An arginine sits directly beside a glutamate on one helix of this target, placing a long, positively charged side chain next to a negative one. The target is an unannotated protein from an unclassified Lentimonas, possibly a single domain of it, and the binder is a nanobody of 125 residues.

Target sequence: MSSASTYKTTTAPHRRSTPKPKEFTPTAANIQALREALSLSKAAFAREVGVSPASINNWEKKTGTLNIHPDSLKKLKRLYESKEQ

Starting nanobody: EVQLLESGGGLVQPGGSLRLSCAASGRISGRLNYGWFRQAPGKGREFVATITSILDSTYYGDSVKGRFTISRDNSKNTAYLQMNSLRAEDTAVYYCAAARRAGDDIYDESSYQYWGQGTQVTVSS

Computed backbone of the complex, before any changes:
Amino acid sequence: MSSASTYKTTTAPHRRSTPKPKEFTPTAANIQALREALSLSKAAFAREVGVSPASINNWEKKTGTLNIHPDSLKKLKRLYESKEQ
Amino acid sequence: EVQLLESGGGLVQPGGSLRLSCAASGRISGRLNYGWFRQAPGKGREFVATITSILDSTYYGDSVKGRFTISRDNSKNTAYLQMNSLRAEDTAVYYCAAARRAGDDIYDESSYQYWGQGTQVTVSS
């Protein structure tokens, strides 16, 4: 993922919606902070996301925005949104 | 404090289906992780399925993958195990298990704090 600005920023449309959460950017720091905010071990967090614990270890070691499979990124965003509620 | 009660077991022919239920009661605070284990005569307890507490991610033992489905209804504090295409080797006592905190090894019994008494499933012609 090379840029958070791939899509133009838009005014929120009139739709059935919850309050708009701040967008989750998949960096090592943000992933670690999310895991810790949910009070999950790396193994438990990996299971929610559908990846191996080794993937979590690797993600938390890297710099910059991570290139994460879309399915996994979707689950990270859902976990981030669950923290808001 | 937390009590689990399984139901839905019985006698069924090969190829048939059963749905097990696990009703949780007592001091339930927060989200429970549910698991199903089974024990055939003369064998150790075997992991069957688990469902995670936040996103309902599901995991299955290799012998049941594709045939069994774990699910839950949080409004009823109940987990389910839908068992399809049953085989004689699925004959066992099925135990519901639950934990307040996700364990590191979901395949191990020690990751689950609460257990039901079990329900018998017999697959025989």

Every complex here is modelled, so all binding outcomes are predictions, not measurements. Numbering runs sequentially along each chain, without an antibody scheme. Each variant is built on the incumbent, the best design so far, and compared with it. The starting nanobody has no dependable pose on the target.

The first variant, L55F+S57K+D104S, puts an aromatic ring and a positive charge into CDR2 and takes an acid out of CDR3. The old residues have no known contacts. For this variant, the predicted affinity declines. Its pose is also uncertain, so contacts offer no explanation.

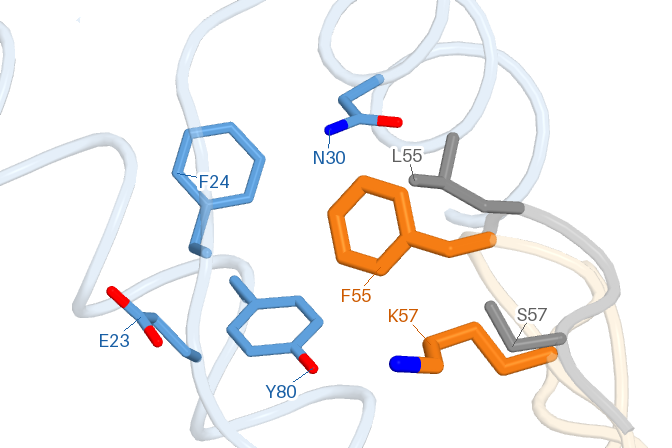
L55F and S57K near target Glu23, Phe24, Asn30 and Tyr80, with the old binder overlaid on the new pose; old side chains are gray, new ones orange and target residues blue. Throughout, dashed lines are the polar contacts of just the one model drawn; a bond that most other predictions lack is treated as absent in the text.

L55K+D104Q trades a CDR2 leucine for a cation and a CDR3 acid for an amide, again without known contacts. The computed outcome for engagement of the target is a loss. The model still cannot place the nanobody reliably.

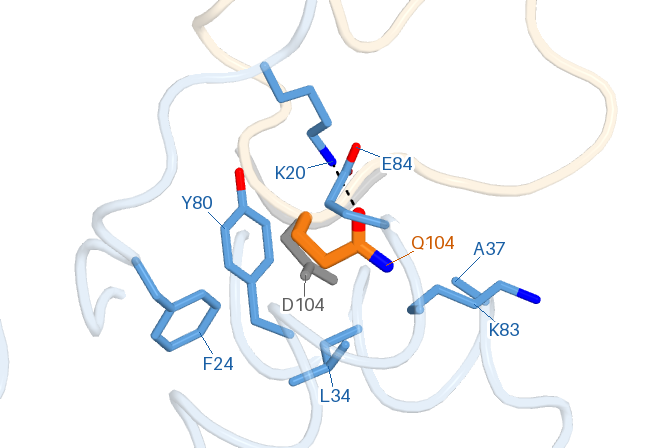
D104Q near target Phe24, Tyr80 and Lys83, with the old binder overlaid on the new pose.

L55F+Y59W enlarges two CDR2 side chains, neither with an established partner. This binder is predicted to underperform the incumbent. The added aromatic surface brings no settled pose.

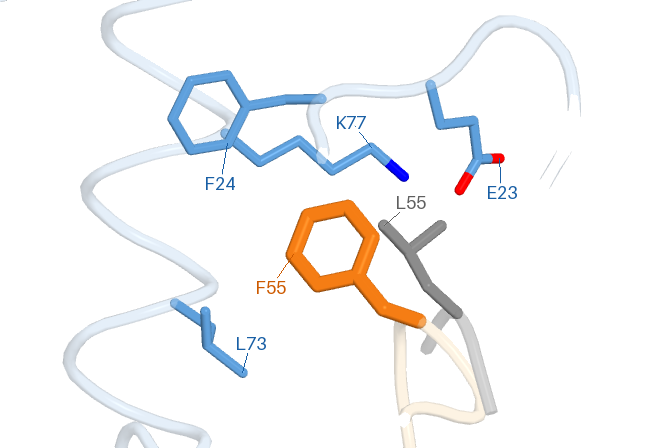
L55F near target Phe24, Leu73 and Lys77, with the old binder overlaid on the new pose.

L55F+A102V+Q113E combines the same phenylalanine with a branched hydrophobe and an acid in CDR3, where the old contacts are likewise unknown. The modelled affinity falls. The pose remains unresolved, and the starting design stays the incumbent.

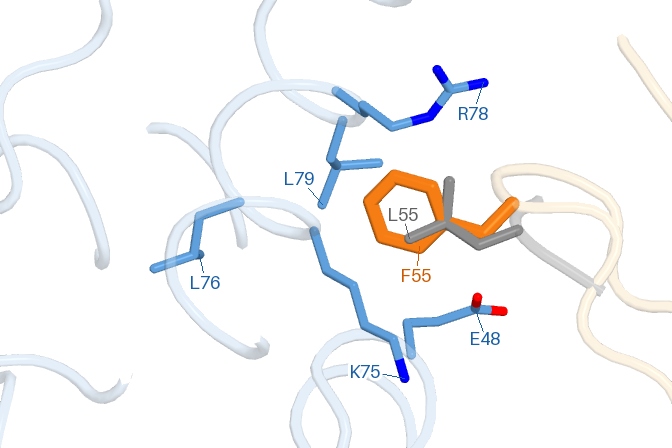
L55F near target Glu48, Lys75, Arg78 and Leu79.

I54L+A102E moves the branch point of a CDR2 hydrophobe and replaces a small CDR3 alanine with an acid. Neither old residue has a defined partner. The predicted result is an improvement, and both swaps carry forward.

A credible pose now appears. The binder's Leu54 rests against target Leu38, Leu40 and Leu79. Its Glu102 lies along target Ala44, Arg47 and Glu48, forming a salt bridge with Arg47 despite the nearby negative charge of Glu48. A hydrophobic contact paired with a charged one plausibly fixes the orientation, though the two swaps cannot be credited separately.

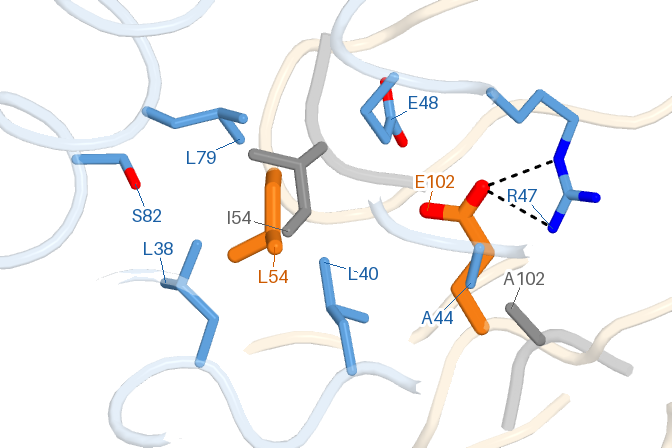
I54L and A102E among target Leu38, Leu40, Ala44, Arg47, Glu48 and Leu79.

R101S shortens a CDR3 arginine that leans on target Ser39 and hydrogen-bonds to its backbone. In the model, this binder falls far behind the incumbent. It no longer holds a reliable pose, probably because serine cannot span the distance that arginine covers.

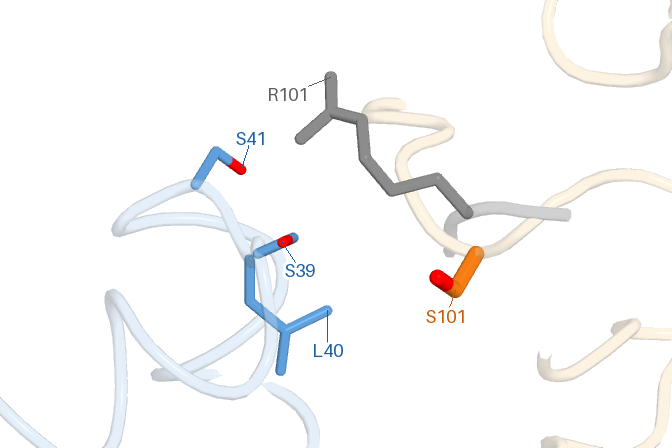
R101S near target Ser39, Leu40 and Ser41, overlaid on the earlier pose.

Y59G+D104E removes a CDR2 ring that lies against target Arg47 and lengthens a CDR3 acid. That acid, Asp104, hydrogen-bonds to target Ser41 and, through its backbone, to Arg47. The predicted affinity declines, and the pose becomes uncertain. Glycine offers the arginine no ring to rest on, and glutamate may overshoot the serine; either could be responsible.

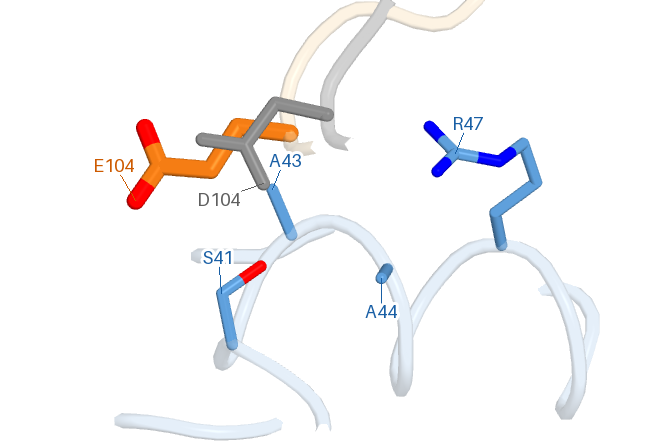
D104E near target Ser41, Ala43, Ala44 and Arg47.

R101G+E102D+D104I alters three CDR3 residues, which hold the bond to target Ser39, the salt bridge to Arg47 and the bond to Ser41. The computed outcome is a heavy loss, with no stable placement. Losing Arg101 is already costly alone, so this says little about the other two swaps.

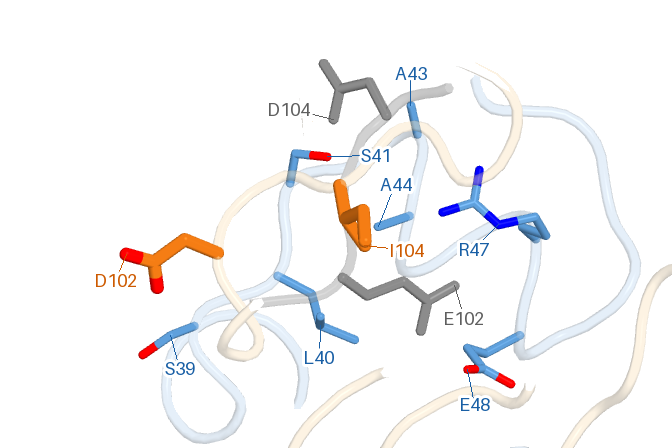
E102D and D104I near target Ser41, Ala44, Arg47 and Glu48, overlaid on the earlier pose.

E102Y puts an aromatic ring in place of the glutamate that touches target Ala44 and Glu48 and pairs with Arg47. This binder is predicted to underperform the incumbent by a wide margin, and its pose is undefined. Tyrosine removes the repulsion from Glu48, but also removes the salt bridge and adds bulk. The acid is apparently worth its unfavorable neighbor.

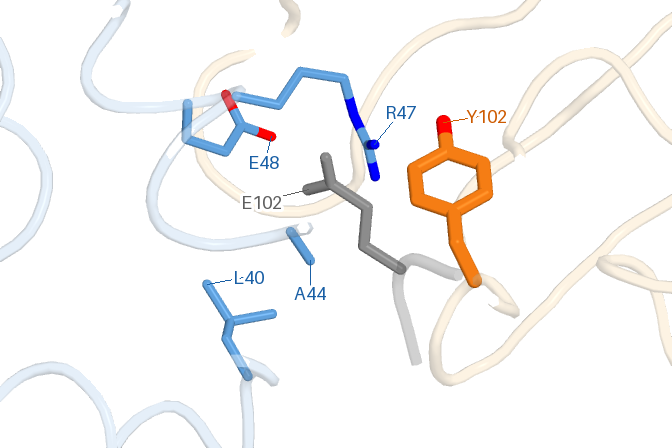
E102Y near target Leu40, Ala44, Arg47 and Glu48, overlaid on the earlier pose.

L55Y+G103D changes both loops. The binder's Leu55 nestles against target Glu48, Arg78 and Leu79, with a backbone hydrogen bond to Arg78, while Gly103 bonds through its backbone to Arg47. The modelled affinity drops sharply, and no dependable pose remains. Tyrosine may fit the leucine's space poorly, or another acid beside Glu102 and Asp104 may disturb the loop.

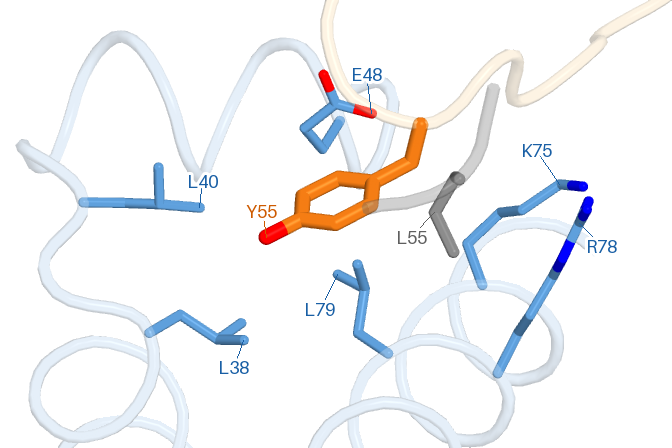
L55Y near target Glu48, Lys75, Arg78 and Leu79.

T52L+Y59F+Q113D replaces a CDR2 threonine that touches and hydrogen-bonds to target Glu48, strips the hydroxyl from the ring against Arg47, and makes acidic a CDR3 residue with no lasting target contact. The predicted outcome is a gain, and this variant becomes the incumbent.

Leu52 only grazes Arg47 and Glu48, Phe59 keeps the contact with Arg47, and Asp113 has no regular partner. Elsewhere on the binder, Ser57 loses its hydrogen bond to Glu48, and Leu54 now lies against that glutamate. Those hydrogen bonds seem dispensable here, perhaps because exposed polar groups are served nearly as well by water. No single swap can claim the gain.

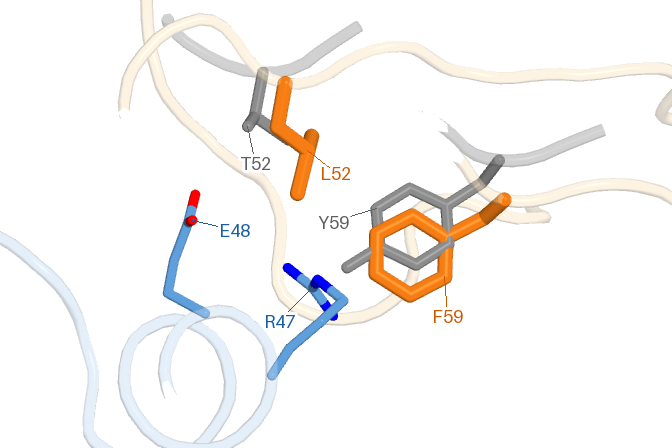
T52L and Y59F beside target Arg47 and Glu48.

S57D places an acid where the binder's serine just brushes target Glu48. The model puts this binder far below the incumbent and cannot settle its pose. Repulsion between the two carboxylates is the likely cause. Unlike Glu102, this position has no observed contact with Arg47 to offset it.

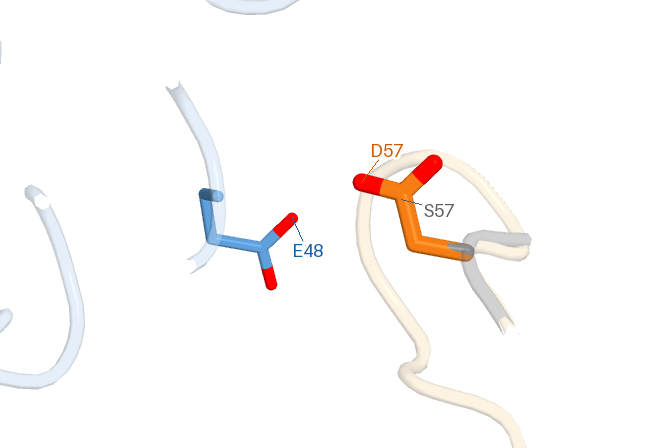
S57D beside target Glu48, overlaid on the earlier pose.

L52P+F59I swaps the leucine at the edge of target Arg47 and Glu48, along with the ring lying on Arg47. The predicted affinity declines steeply, and the placement becomes unreliable. Proline may distort the CDR2 backbone, and isoleucine lacks the flat face that suits an arginine.

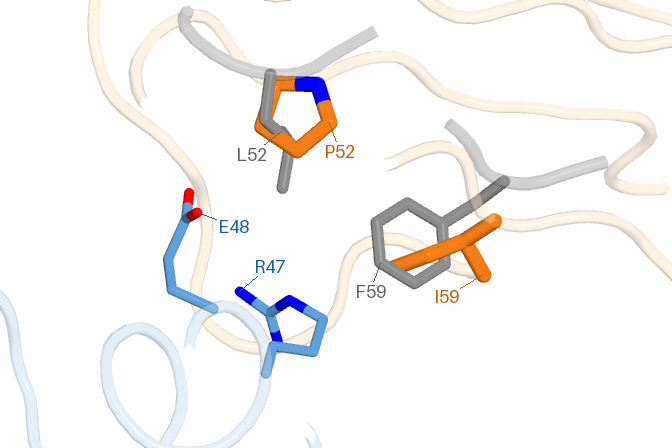
L52P and F59I beside target Arg47 and Glu48.

G103R adds a long, positive side chain to the CDR3 glycine whose backbone bonds to target Arg47. The computed outcome is an improvement, and the swap is kept. Arg103 retains the backbone bond and gains no new partner, so the contacts do not explain the result. It may stiffen the loop or balance the acids on either side.

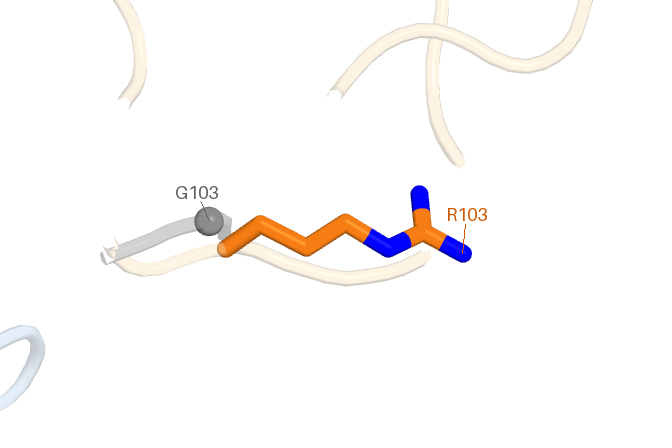
G103R, with no target residue close enough to be drawn.

L52T+E102F restores the threonine where leucine skims target Arg47 and Glu48. It also replaces the glutamate that pairs with Arg47 and now touches Leu40 as well as Ala44 and Glu48. This binder is predicted to trail the incumbent badly, and it has no trustworthy pose. The result echoes E102Y and points to the missing salt bridge, although the reversion may contribute.

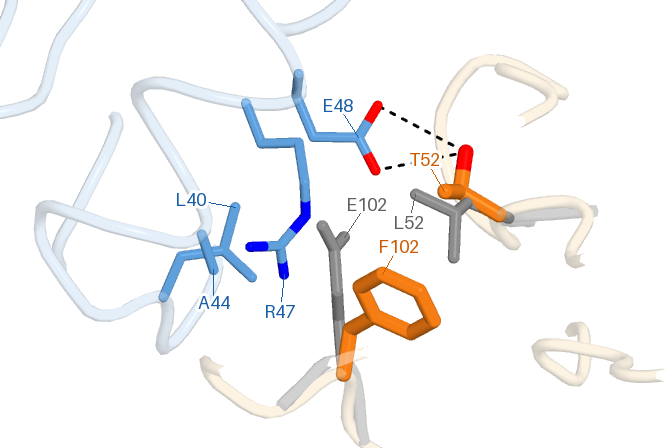
E102F and L52T near target Leu40, Ala44, Arg47 and Glu48.

L55H+E102D shortens that same glutamate and puts a polar ring in place of Leu55, which now lies against target Lys75, Arg78 and Leu79. The modelled affinity falls a long way, and the pose is lost. Aspartate keeps the charge but may not reach Arg47, while histidine may suit the hydrocarbon around position 55 less well.

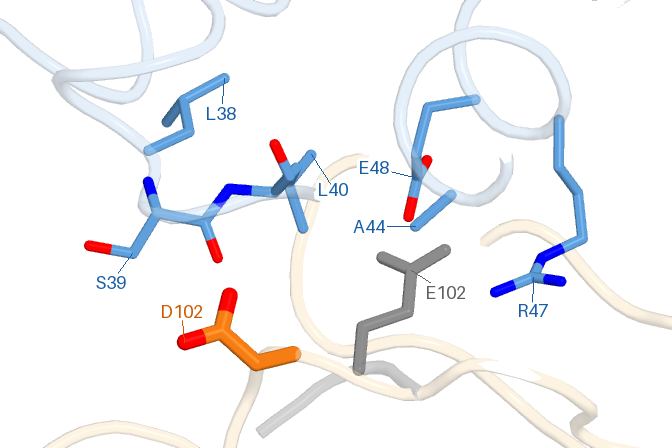
E102D near target Leu40, Ala44, Arg47 and Glu48, overlaid on the earlier pose.

L54E+L55V+D104S changes both neighboring CDR2 leucines, which share target Leu79, with Leu54 also touching Glu48. It also replaces the aspartate that bonds to target Ser41 and Arg47 and rests on Ala43. The predicted outcome is a large loss, without a clear pose. An acid beside Glu48 and Leu79 is a plausible liability, as is the shorter reach of valine and serine.

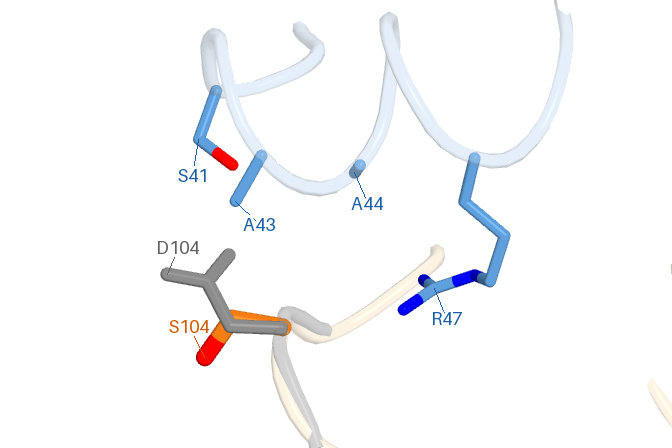
D104S near target Ser41, Ala43, Ala44 and Arg47, overlaid on the earlier pose.

L54N+F59E+I106Y makes polar the leucine against target Glu48 and Leu79, and changes Phe59 and CDR3's Ile106, both of which press on Arg47. In the prediction, this binder greatly underperforms the incumbent and finds no firm placement. An extra acid near the arginine apparently cannot make up for the disturbed packing, though the three effects are inseparable.

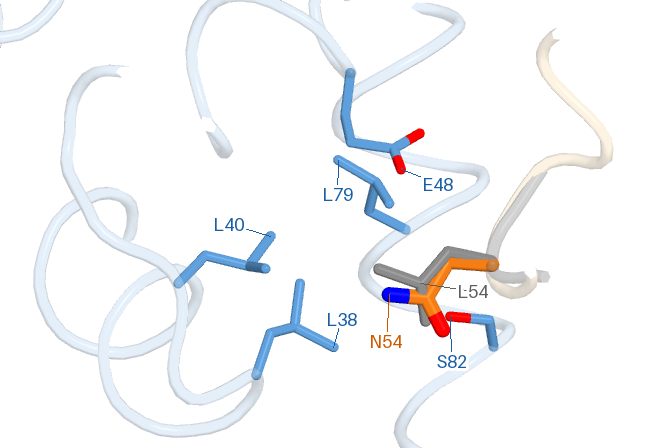
L54N near target Leu38, Leu40, Glu48 and Leu79, overlaid on the earlier pose.

The best design overall is therefore the G103R variant, which carries T52L+I54L+Y59F+A102E+G103R+Q113D. It is predicted to bind far better than the start, with moderate confidence in the modelled interface.

Final nanobody: EVQLLESGGGLVQPGGSLRLSCAASGRISGRLNYGWFRQAPGKGREFVATILSLLDSTFYGDSVKGRFTISRDNSKNTAYLQMNSLRAEDTAVYYCAAARRERDDIYDESSYDYWGQGTQVTVSS

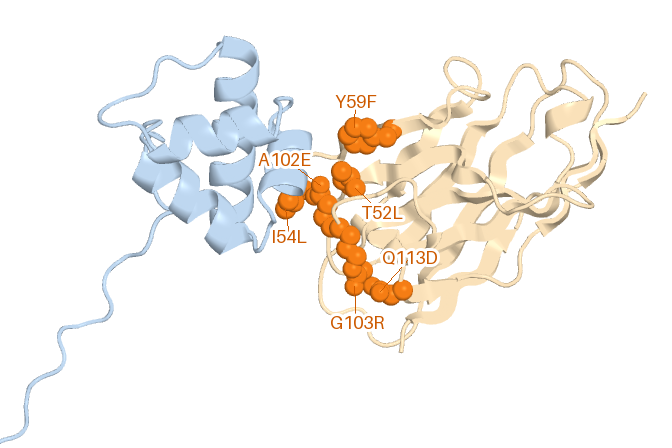
The final complex, with the target pale blue, the binder pale orange and side chains that differ from the start as orange spheres.

The predictions favor a binder that surrounds target Arg47. That means a glutamate at position 102 for the salt bridge, an aromatic ring at 59 and isoleucine at 106 for packing, and backbone hydrogen bonds from 103 and 104. Aspartate at 104 also engages target Ser41. Arginine is favored at both 101 and 103, although the bond from 101 to target Ser39 is not among the final design's contacts. In CDR2, leucines at 54 and 55 cover target Leu79 and its neighbors, with 55 also bonding to the backbone of Arg78.

The clearest things to avoid, each tested alone, are shortening Arg101 to serine, replacing Glu102 with tyrosine, and placing an acid at 57 beside target Glu48. The models also disfavor aspartate at 102, polar residues at 54, nonaromatic residues at 59, and the replacements tried for Leu55 and Asp104, but that evidence comes only from combined swaps.